# Sequence changes in a minibinder against a DUF2624 domain-containing protein

The target was a DUF2624 domain-containing protein from the Terrabacteria group.

Target sequence: MFQLIKNYVSKMKIEDVRKFALKNGIELSDSELDFVYRFVKKNYEALYANPNIDLSKYKNHFSEENYQKIMKLVTEYKAKYLGM

Starting binder sequence: NLEEEVEEKIRYIAAIILLINVAKARADDKQEKQLKKFEKKADKLVEKLDKVRKSDKPEEEKIKELKKIIDELVELYEEIMKFLN

This is the structural model for those sequences.
């Protein structure tokens, strides 16, 4: 069952990340986009296994505005689907 | 460990919903409509799982309900796999 997630992430392109962020009101700079894309590619299995991974240590990769928007999105997802 | 199984399935479906929403950002109009249908089915499965977890029913009845929900999840998984491949 996890194969669906692996297959999609393996085919995911950097533009998919940019469009997804824009759809959620988040305009990433080129450096922020590159960081998010590479982070997801490298860490999606760890994020799946532990949704409570502390993301605050990556704050310095983002403008304050974008960091707050990203964390709001993450918090809403956890509340809606994971009961957090 | 019924509760662990339910939590694992909810986490998996939540990841699928996130994946669907990433896929919608790139999809054409026809693909987006189908992805929205998949998302609605996934949302309903999360609701069913949450109700099983919160239910006062005996554990044996909860296990039977969970098995039915897992069957629905496998069907949804197969549909999405075919659609995205």
């Amino acid at each position: 069952m996890f194969q669906l997630i692996k297959n999609y992430v393996s085919k995911m392109k950097i533009e998919d990340v940019r469009k997804f962020a824009l759809k959620n009101g988040i305009e990433l700079s080129d450096s922020e986009l590159d960081f998010v894309y590479r982070f997801v590619k490298k860490n999606y299995e760890a994020l799946y296994a532990n949704p409570n991974i502390d993301l605050s240590k990556y704050k310095n990769h983002f403008s304050e505005e974008n960091y707050q928007k990203i964390m709001k999105l993450v918090t809403e997802y956890k509340a809606k689907y994971l009961g957090m | 460990n019924l509760e662990e199984e339910v939590e694992e399935k909810i986490r998996y479906i939540a990841a699928i919903i996130l994946l669907i929403n990433v896929a919608k950002a790139r999809a054409d109009d026809k693909q987006e409509k189908q992805l929205k249908k998949f998302e609605k089915k996934a949302d309903k499965l999360v609701e069913k799982l949450d109700k099983v977890r919160k239910s006062d029913k005996p554990e044996e009845e909860k296990i039977k309900e969970l098995k039915k929900i897992i069957d629905e999840l496998v069907e949804l998984y197969e549909e999405i796999m075919k659609f995205l491949n």

All structures and effects on binding are estimates from structure prediction, not measurements.

## 1. Binder positions 14, 26 and 80

The main point about A to V at position 14, R to F at position 26 and I to M at position 80 was that together they greatly weakened the predicted interaction. The variant could not be placed reliably, and the starting design remained the incumbent. In that design, helix 1 set A14 against target Y77 and Y81 and paired R26 with target D16, while I80 in helix 3 touched target L4. Valine may have crowded the tyrosines, and phenylalanine could not form the salt bridge.

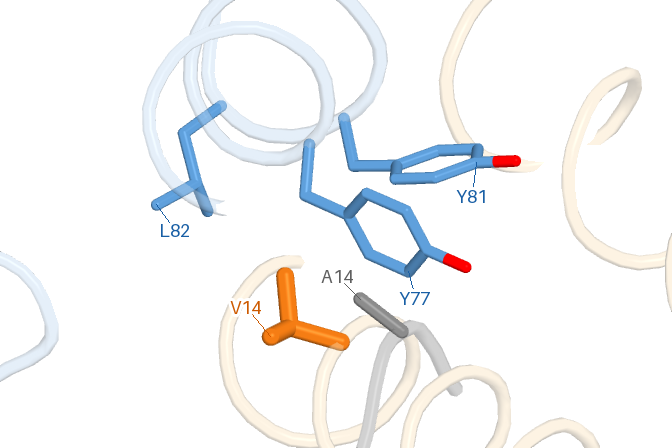
A to V at binder position 14 near target Y77, Y81 and L82, with the old side chain gray, the new one orange and target residues blue. The close-ups each come from a single predicted structure, whose polar contacts are dashed; the text follows the consensus of the predictions, so the two can differ.

## 2. Binder positions 11, 19 and 22

With R to K at position 11, L to I at position 19 and V to M at position 22, the binder's predicted hold tightened greatly. These helix 1 changes were all carried forward. K11 kept the hydrogen bond to the backbone of target Y48 but lost target P51, and I19 added target L4 to its neighbours I5 and Y8. The longer M22 reached beyond target Y8 and F20 to M12 and V17. Fuller hydrophobic packing was a plausible cause, although no change was tested alone.

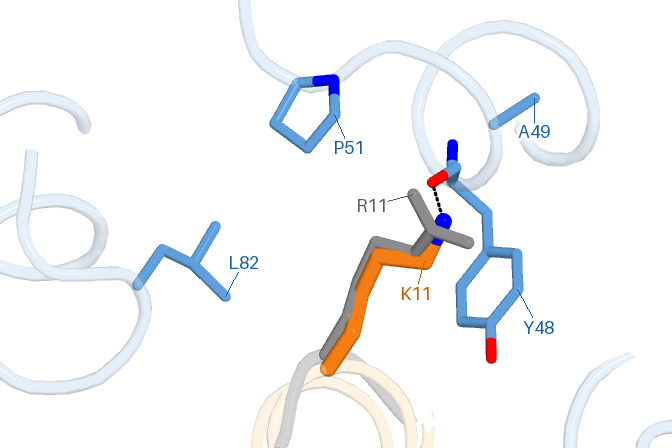
R to K at binder position 11, with target Y48, A49, P51 and L82.

## 3. Binder positions 12 and 77

The variant with Y to N at position 12 and Y to M at position 77 was predicted to associate far less readily than the incumbent, and was discarded. N12, in helix 1, gained a hydrogen bond to target Y48 but lost target I5 and the bond to the backbone of target M1. In helix 3, binder M77 and I80 no longer packed against target L4. Removing both rings probably left the target's hydrophobic N-terminus poorly covered.

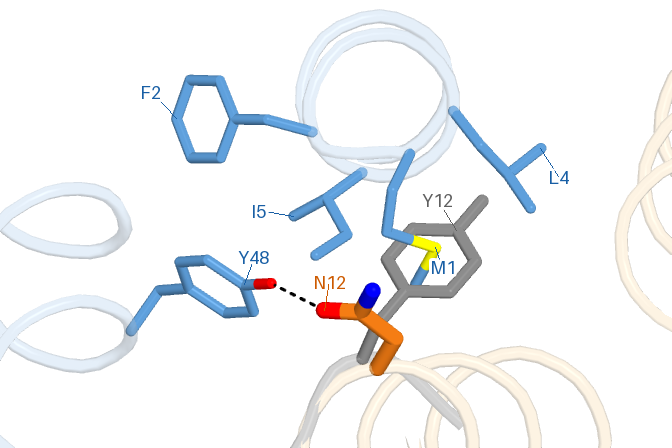
Y to N at binder position 12, with target M1, F2, L4, I5 and Y48.

## 4. Binder positions 19 and 43

Changing I to L at position 19 and D to E at position 43 weakened predicted binding, and neither was kept. L19 touched the same target residues as isoleucine: L4, I5 and Y8. In helix 2, where D43 had only grazed target Y81, the longer E43 hydrogen-bonded to it and formed a salt bridge with target K80. These apparent gains did not explain the decline.

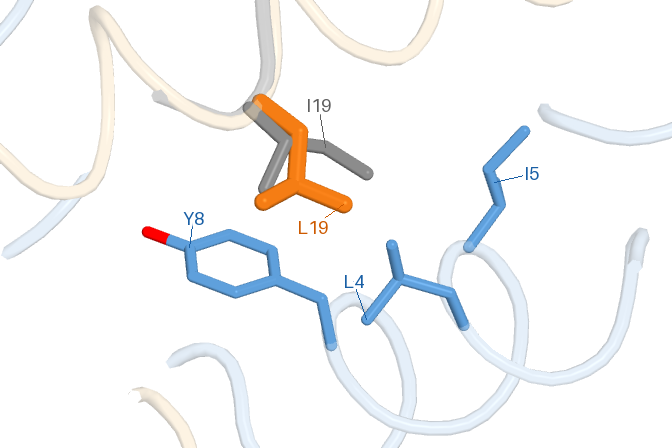
I to L at binder position 19, with target L4, I5 and Y8.

## 5. Binder positions 18, 19 and 53

What mattered about L to I at position 18, I to L at position 19 and R to H at position 53 was a much weaker predicted interaction. No dependable binding arrangement emerged, and the incumbent stood. L18 in helix 1 had rested on target Y77, whereas R53 in helix 2 had no consistent partner. Moving the side-chain branch points at adjacent positions 18 and 19 may have spoiled the helix's fit.

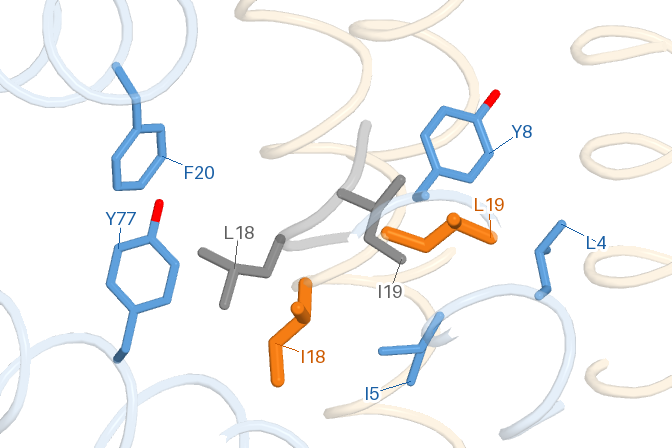
I to L at binder position 19 and L to I at position 18, with target L4, I5, Y8, F20 and Y77.

## 6. Binder positions 15 and 43

Once A to N at position 15 and D to Y at position 43 were present, the predicted hold loosened sharply. The binder's placement became uncertain, and both were dropped. A15 in helix 1 had nestled against target I5 and Y48, with its backbone hydrogen-bonded to target Y77. That site probably had little room for a polar amide, though a bulky ring beside target Y81 could also have interfered.

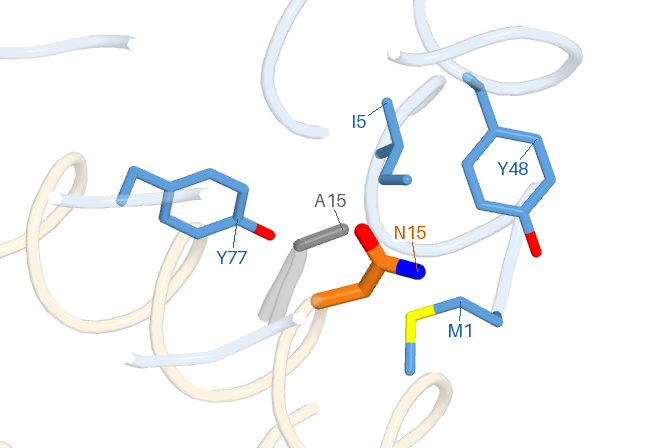
A to N at binder position 15, with target M1, I5, Y48 and Y77.

## 7. Binder positions 12, 22 and 81

A binder carrying Y to E at position 12, M to F at position 22 and M to G at position 81 was expected to associate much less readily than the incumbent, and was set aside. F22 retained methionine's partners, but E12 lost target I5 and the hydrogen bond to target M1. G81 in helix 3 scarcely reached target L4, which binder I19 and Y77 also left. The damage therefore seemed centred on the target's N-terminus.

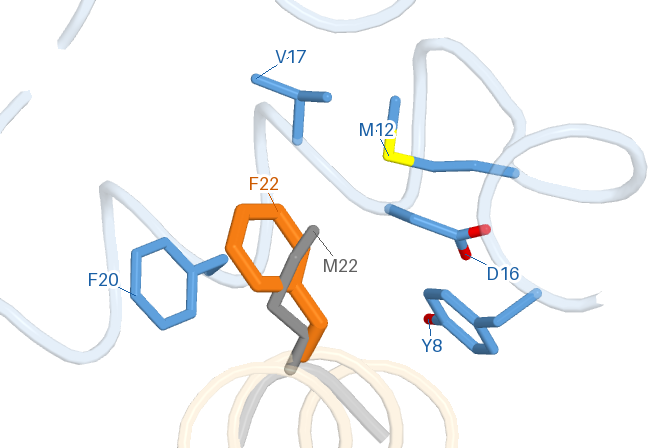
M to F at binder position 22, with target Y8, M12, D16, V17 and F20.

## 8. Binder positions 12 and 77

Changing Y to F at both positions 12 and 77 greatly weakened predicted binding, and the tyrosines were retained. F12 still packed against target M1 and I5 but could not hydrogen-bond to the M1 backbone. Binder F77 lost target M1, and binder I19 and I80 lost target L4. Since only hydroxyl groups had been removed, one or both presumably helped position this part of the interface.

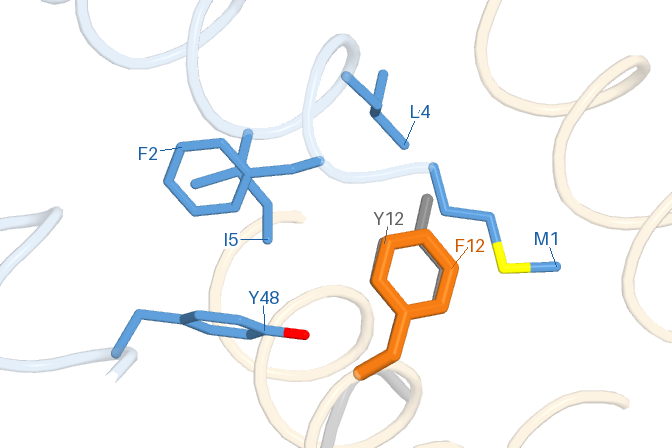
Y to F at binder position 12, with target M1, F2, L4, I5 and Y48.

## 9. Binder positions 11 and 77

The notable feature of K to Y at position 11 and Y to N at position 77 was that they left the predicted interaction about the same. The incumbent was kept. Y11 gave up target Y48, including the hydrogen bond, and lay against target P51 and L82. Binder N77 exchanged target M1 for F2 while keeping L4. New packing may have offset the losses, and neither original residue appeared indispensable.

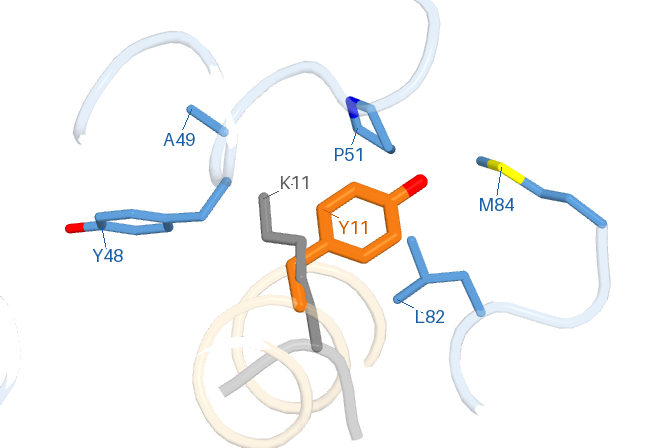
K to Y at binder position 11, with target Y48, A49, P51, L82 and M84.

## 10. Binder positions 19, 32 and 80

Given I to R at position 19, E to Q at position 32 and I to Y at position 80, the predicted hold slackened considerably. The variant had no credible docked position and was not pursued. Arginine brought a charge to a site lined by target L4, I5 and Y8, and tyrosine added bulk beside target L4. Glutamine could not preserve the salt bridge from E32, in helix 2, to target K23. Any of these could have contributed.

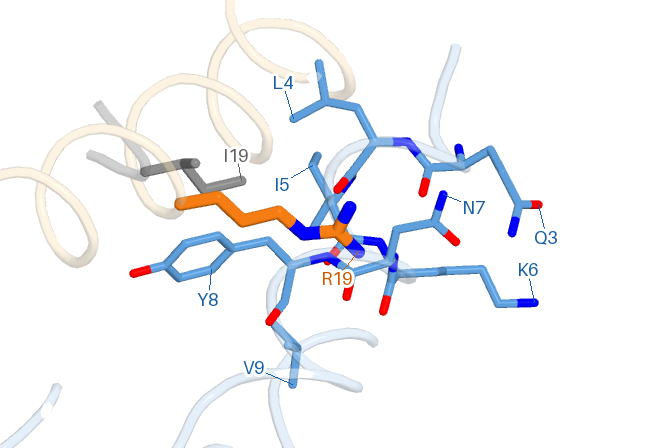
I to R at binder position 19, overlaid on the earlier design's pose, with target Q3, L4, I5, K6, N7, Y8 and V9.

## 11. Binder positions 17, 19 and 77

The combination of I to L at position 17, I to V at position 19 and Y to H at position 77 was predicted to associate far less readily than the incumbent, which stayed. L17 in helix 1 still met target Y81, and V19 kept its partners, but binder H77 lost target M1. Elsewhere, binder K11 stopped packing against target Y48 and L82, and binder Y12 left target I5. Helix 1 may have shifted, at a cost that new peripheral hydrogen bonds did not repay.

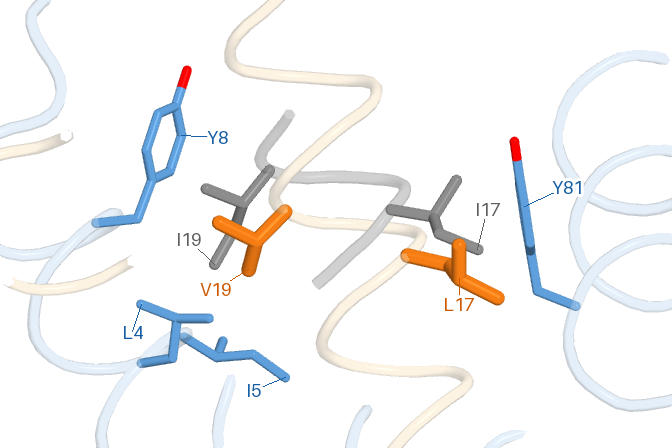
I to V at binder position 19 and I to L at position 17, with target L4, I5, Y8 and Y81.

## 12. Binder positions 12, 26 and 81

Together, Y to T at position 12, R to H at position 26 and M to I at position 81 strongly weakened predicted binding, and none was adopted. Like asparagine in round 3, T12 bonded to target Y48 but lost target I5 and the M1 backbone bond. H26 traded the salt bridge with target D16 for a hydrogen bond to target Y8, while I81 stayed on target L4. The new polar contacts apparently could not replace the old ones.

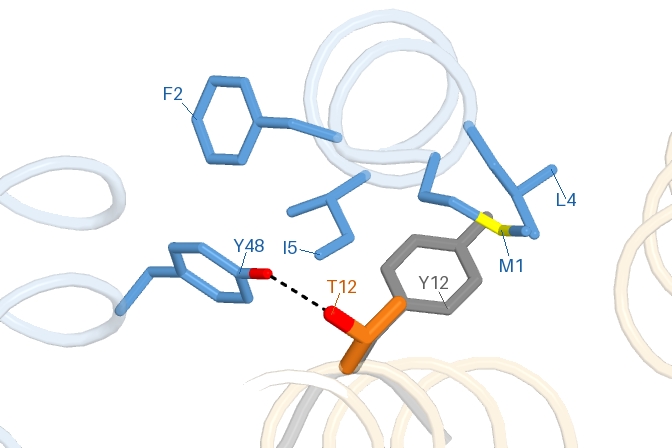
Y to T at binder position 12, with target M1, F2, L4, I5 and Y48.

## 13. Binder positions 11 and 80

The essential result for K to V at position 11 and I to Y at position 80 was a far weaker predicted interaction. The complex could not be modelled with confidence, and both were rejected. Valine was probably too short to reach target Y48 and L82 as lysine had. However, tyrosine at binder position 80 had accompanied a similar result in round 10, so crowding at target L4 was also plausible.

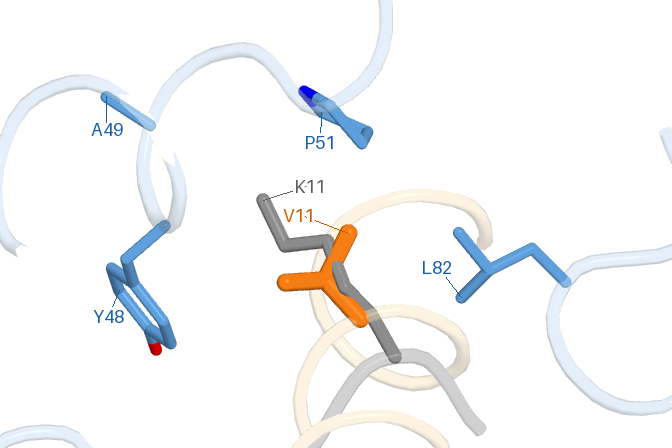
K to V at binder position 11, with target Y48, A49, P51 and L82.

## 14. Binder positions 5 and 46

With E to L at position 5 and V to H at position 46 in place, the predicted hold tightened, and this variant became the incumbent. Position 5 in helix 1 had no persistent target contact before or after. In helix 2, V46 had likewise had none, but H46 packed against target Y81 and hydrogen-bonded to its backbone. This was the likelier source of the gain, though it was not isolated. The improvement came despite the loss of the salt bridge between binder E32 and target K23, and a close approach of binder K24 to that lysine.

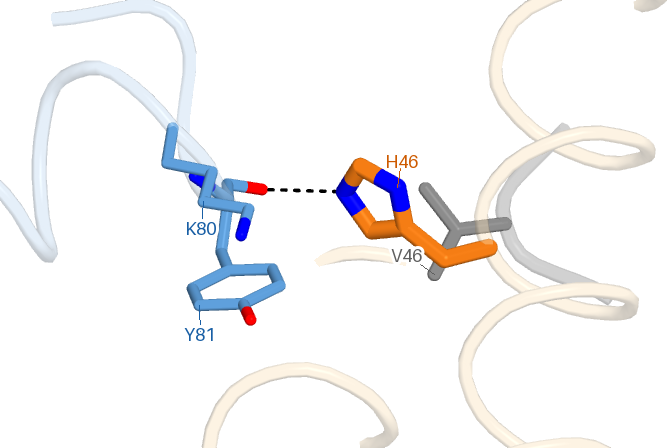
V to H at binder position 46, with target K80 and Y81.

## 15. Binder positions 12 and 21

The variant bearing Y to E at position 12 and N to D at position 21 was predicted to associate less readily than the incumbent, and was not kept. In helix 1, N21 had only brushed target F20, whereas D21 packed against it and formed a salt bridge with target K23. E12 again lost target I5 and the hydrogen bond to target M1, which may have outweighed the new charge pair.

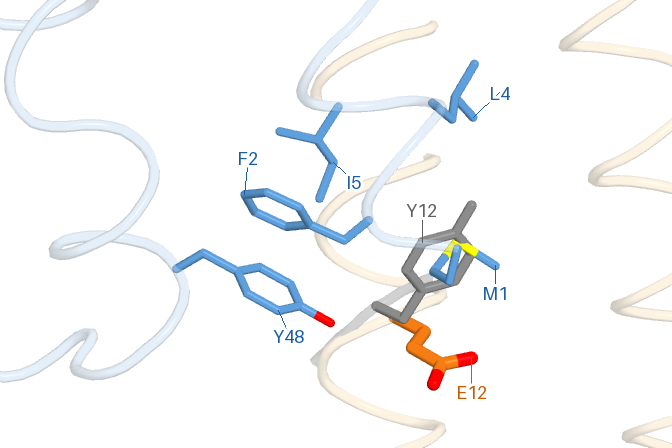
Y to E at binder position 12, with target M1, F2, L4, I5 and Y48.

## 16. Binder positions 6, 10 and 17

Changing V to I at position 6, I to A at position 10 and I to V at position 17, all in helix 1, weakened predicted binding. The incumbent remained. Position 6 stayed clear of the target, position 10 still only skimmed target Y81 and L82, and V17 remained on target Y81. Binder I16 lost target L4, but other contacts were gained, leaving the cause unclear.

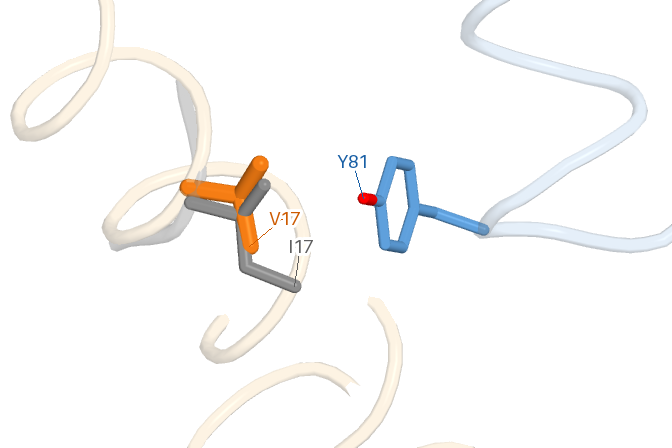
I to V at binder position 17, with target Y81.

## 17. Binder positions 10, 19 and 21

The key finding for I to A at position 10, I to L at position 19 and N to D at position 21 was a greatly weakened predicted interaction, so none was retained. A10 remained marginal, L19 added target L4, and D21 again paired with target K23. The contacts offered no explanation, although each change had already appeared in a variant predicted to bind more weakly.

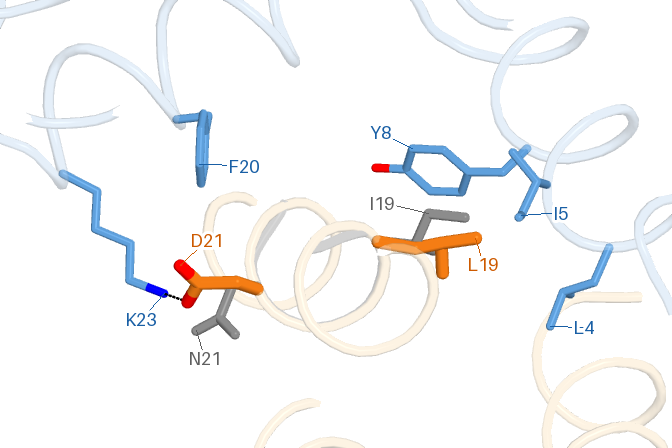
I to L at binder position 19 and N to D at position 21, with target L4, I5, Y8, F20 and K23.

## 18. Binder positions 17 and 53

When I to V at position 17 and R to H at position 53 were present, the predicted hold loosened, and the incumbent was kept. V17 still touched target Y81, binder D43 gained a hydrogen bond to it, and H53 made no lasting target contact. As in round 16, the smaller valine may have covered the ring less fully, but its effect was never separated from other changes.

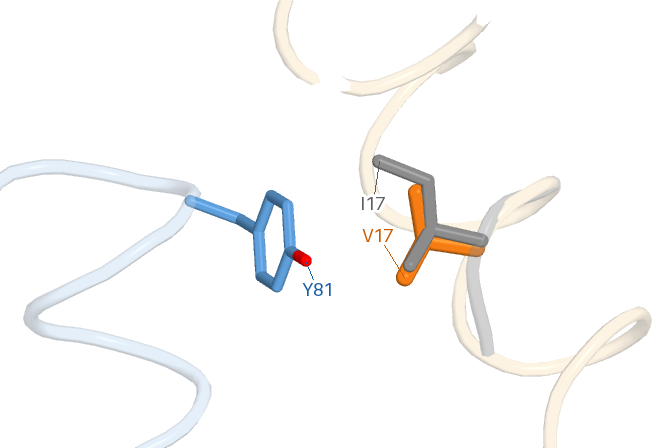
I to V at binder position 17, with target Y81.

## The resulting design and what the target favored

The best design came from round 14 and was predicted to bind far better than the start. It carried L5, K11, I19, M22 and H46, and its interface was modelled with confidence.

Final binder sequence: NLEELVEEKIKYIAAIILIINMAKARADDKQEKQLKKFEKKADKLHEKLDKVRKSDKPEEEKIKELKKIIDELVELYEEIMKFLN

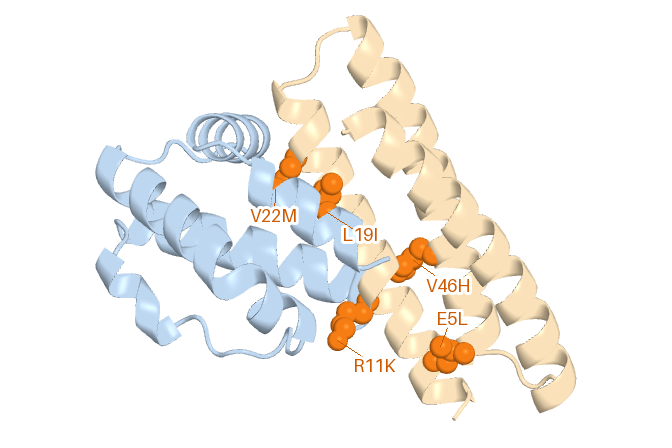
The whole final complex, with the target pale blue, the binder pale orange and side chains that differ from the start as orange spheres.

The predictions favored a largely hydrophobic helix 1 as the main binding surface, with the caveat that changes were always tested in groups. They favored small alanines at binder positions 14 and 15 against the target's tyrosines, isoleucine at 17 on target Y81, leucine at 18 on target F20 and Y77, isoleucine at 19 on target I5 and Y8, and methionine at 22 reaching target Y8, M12 and F20. Tyrosine at binder position 12 supplied both packing and a backbone hydrogen bond at target M1, and every variant replacing it fared worse. In helix 3, binder L73, Y77, I80 and M81 covered target M1 and L4.

At the edges, the predictions favored a long side chain such as lysine at binder position 11 near target Y48 and L82, arginine at 26 opposite target D16, and histidine at 46 against target Y81. They argued against added bulk at binder positions 14, 15 and 80, charge at 19 and a shorter side chain at 17. New salt bridges to target K23 or K80 appeared only in variants predicted to bind more weakly, and were no reason to give up close hydrophobic packing.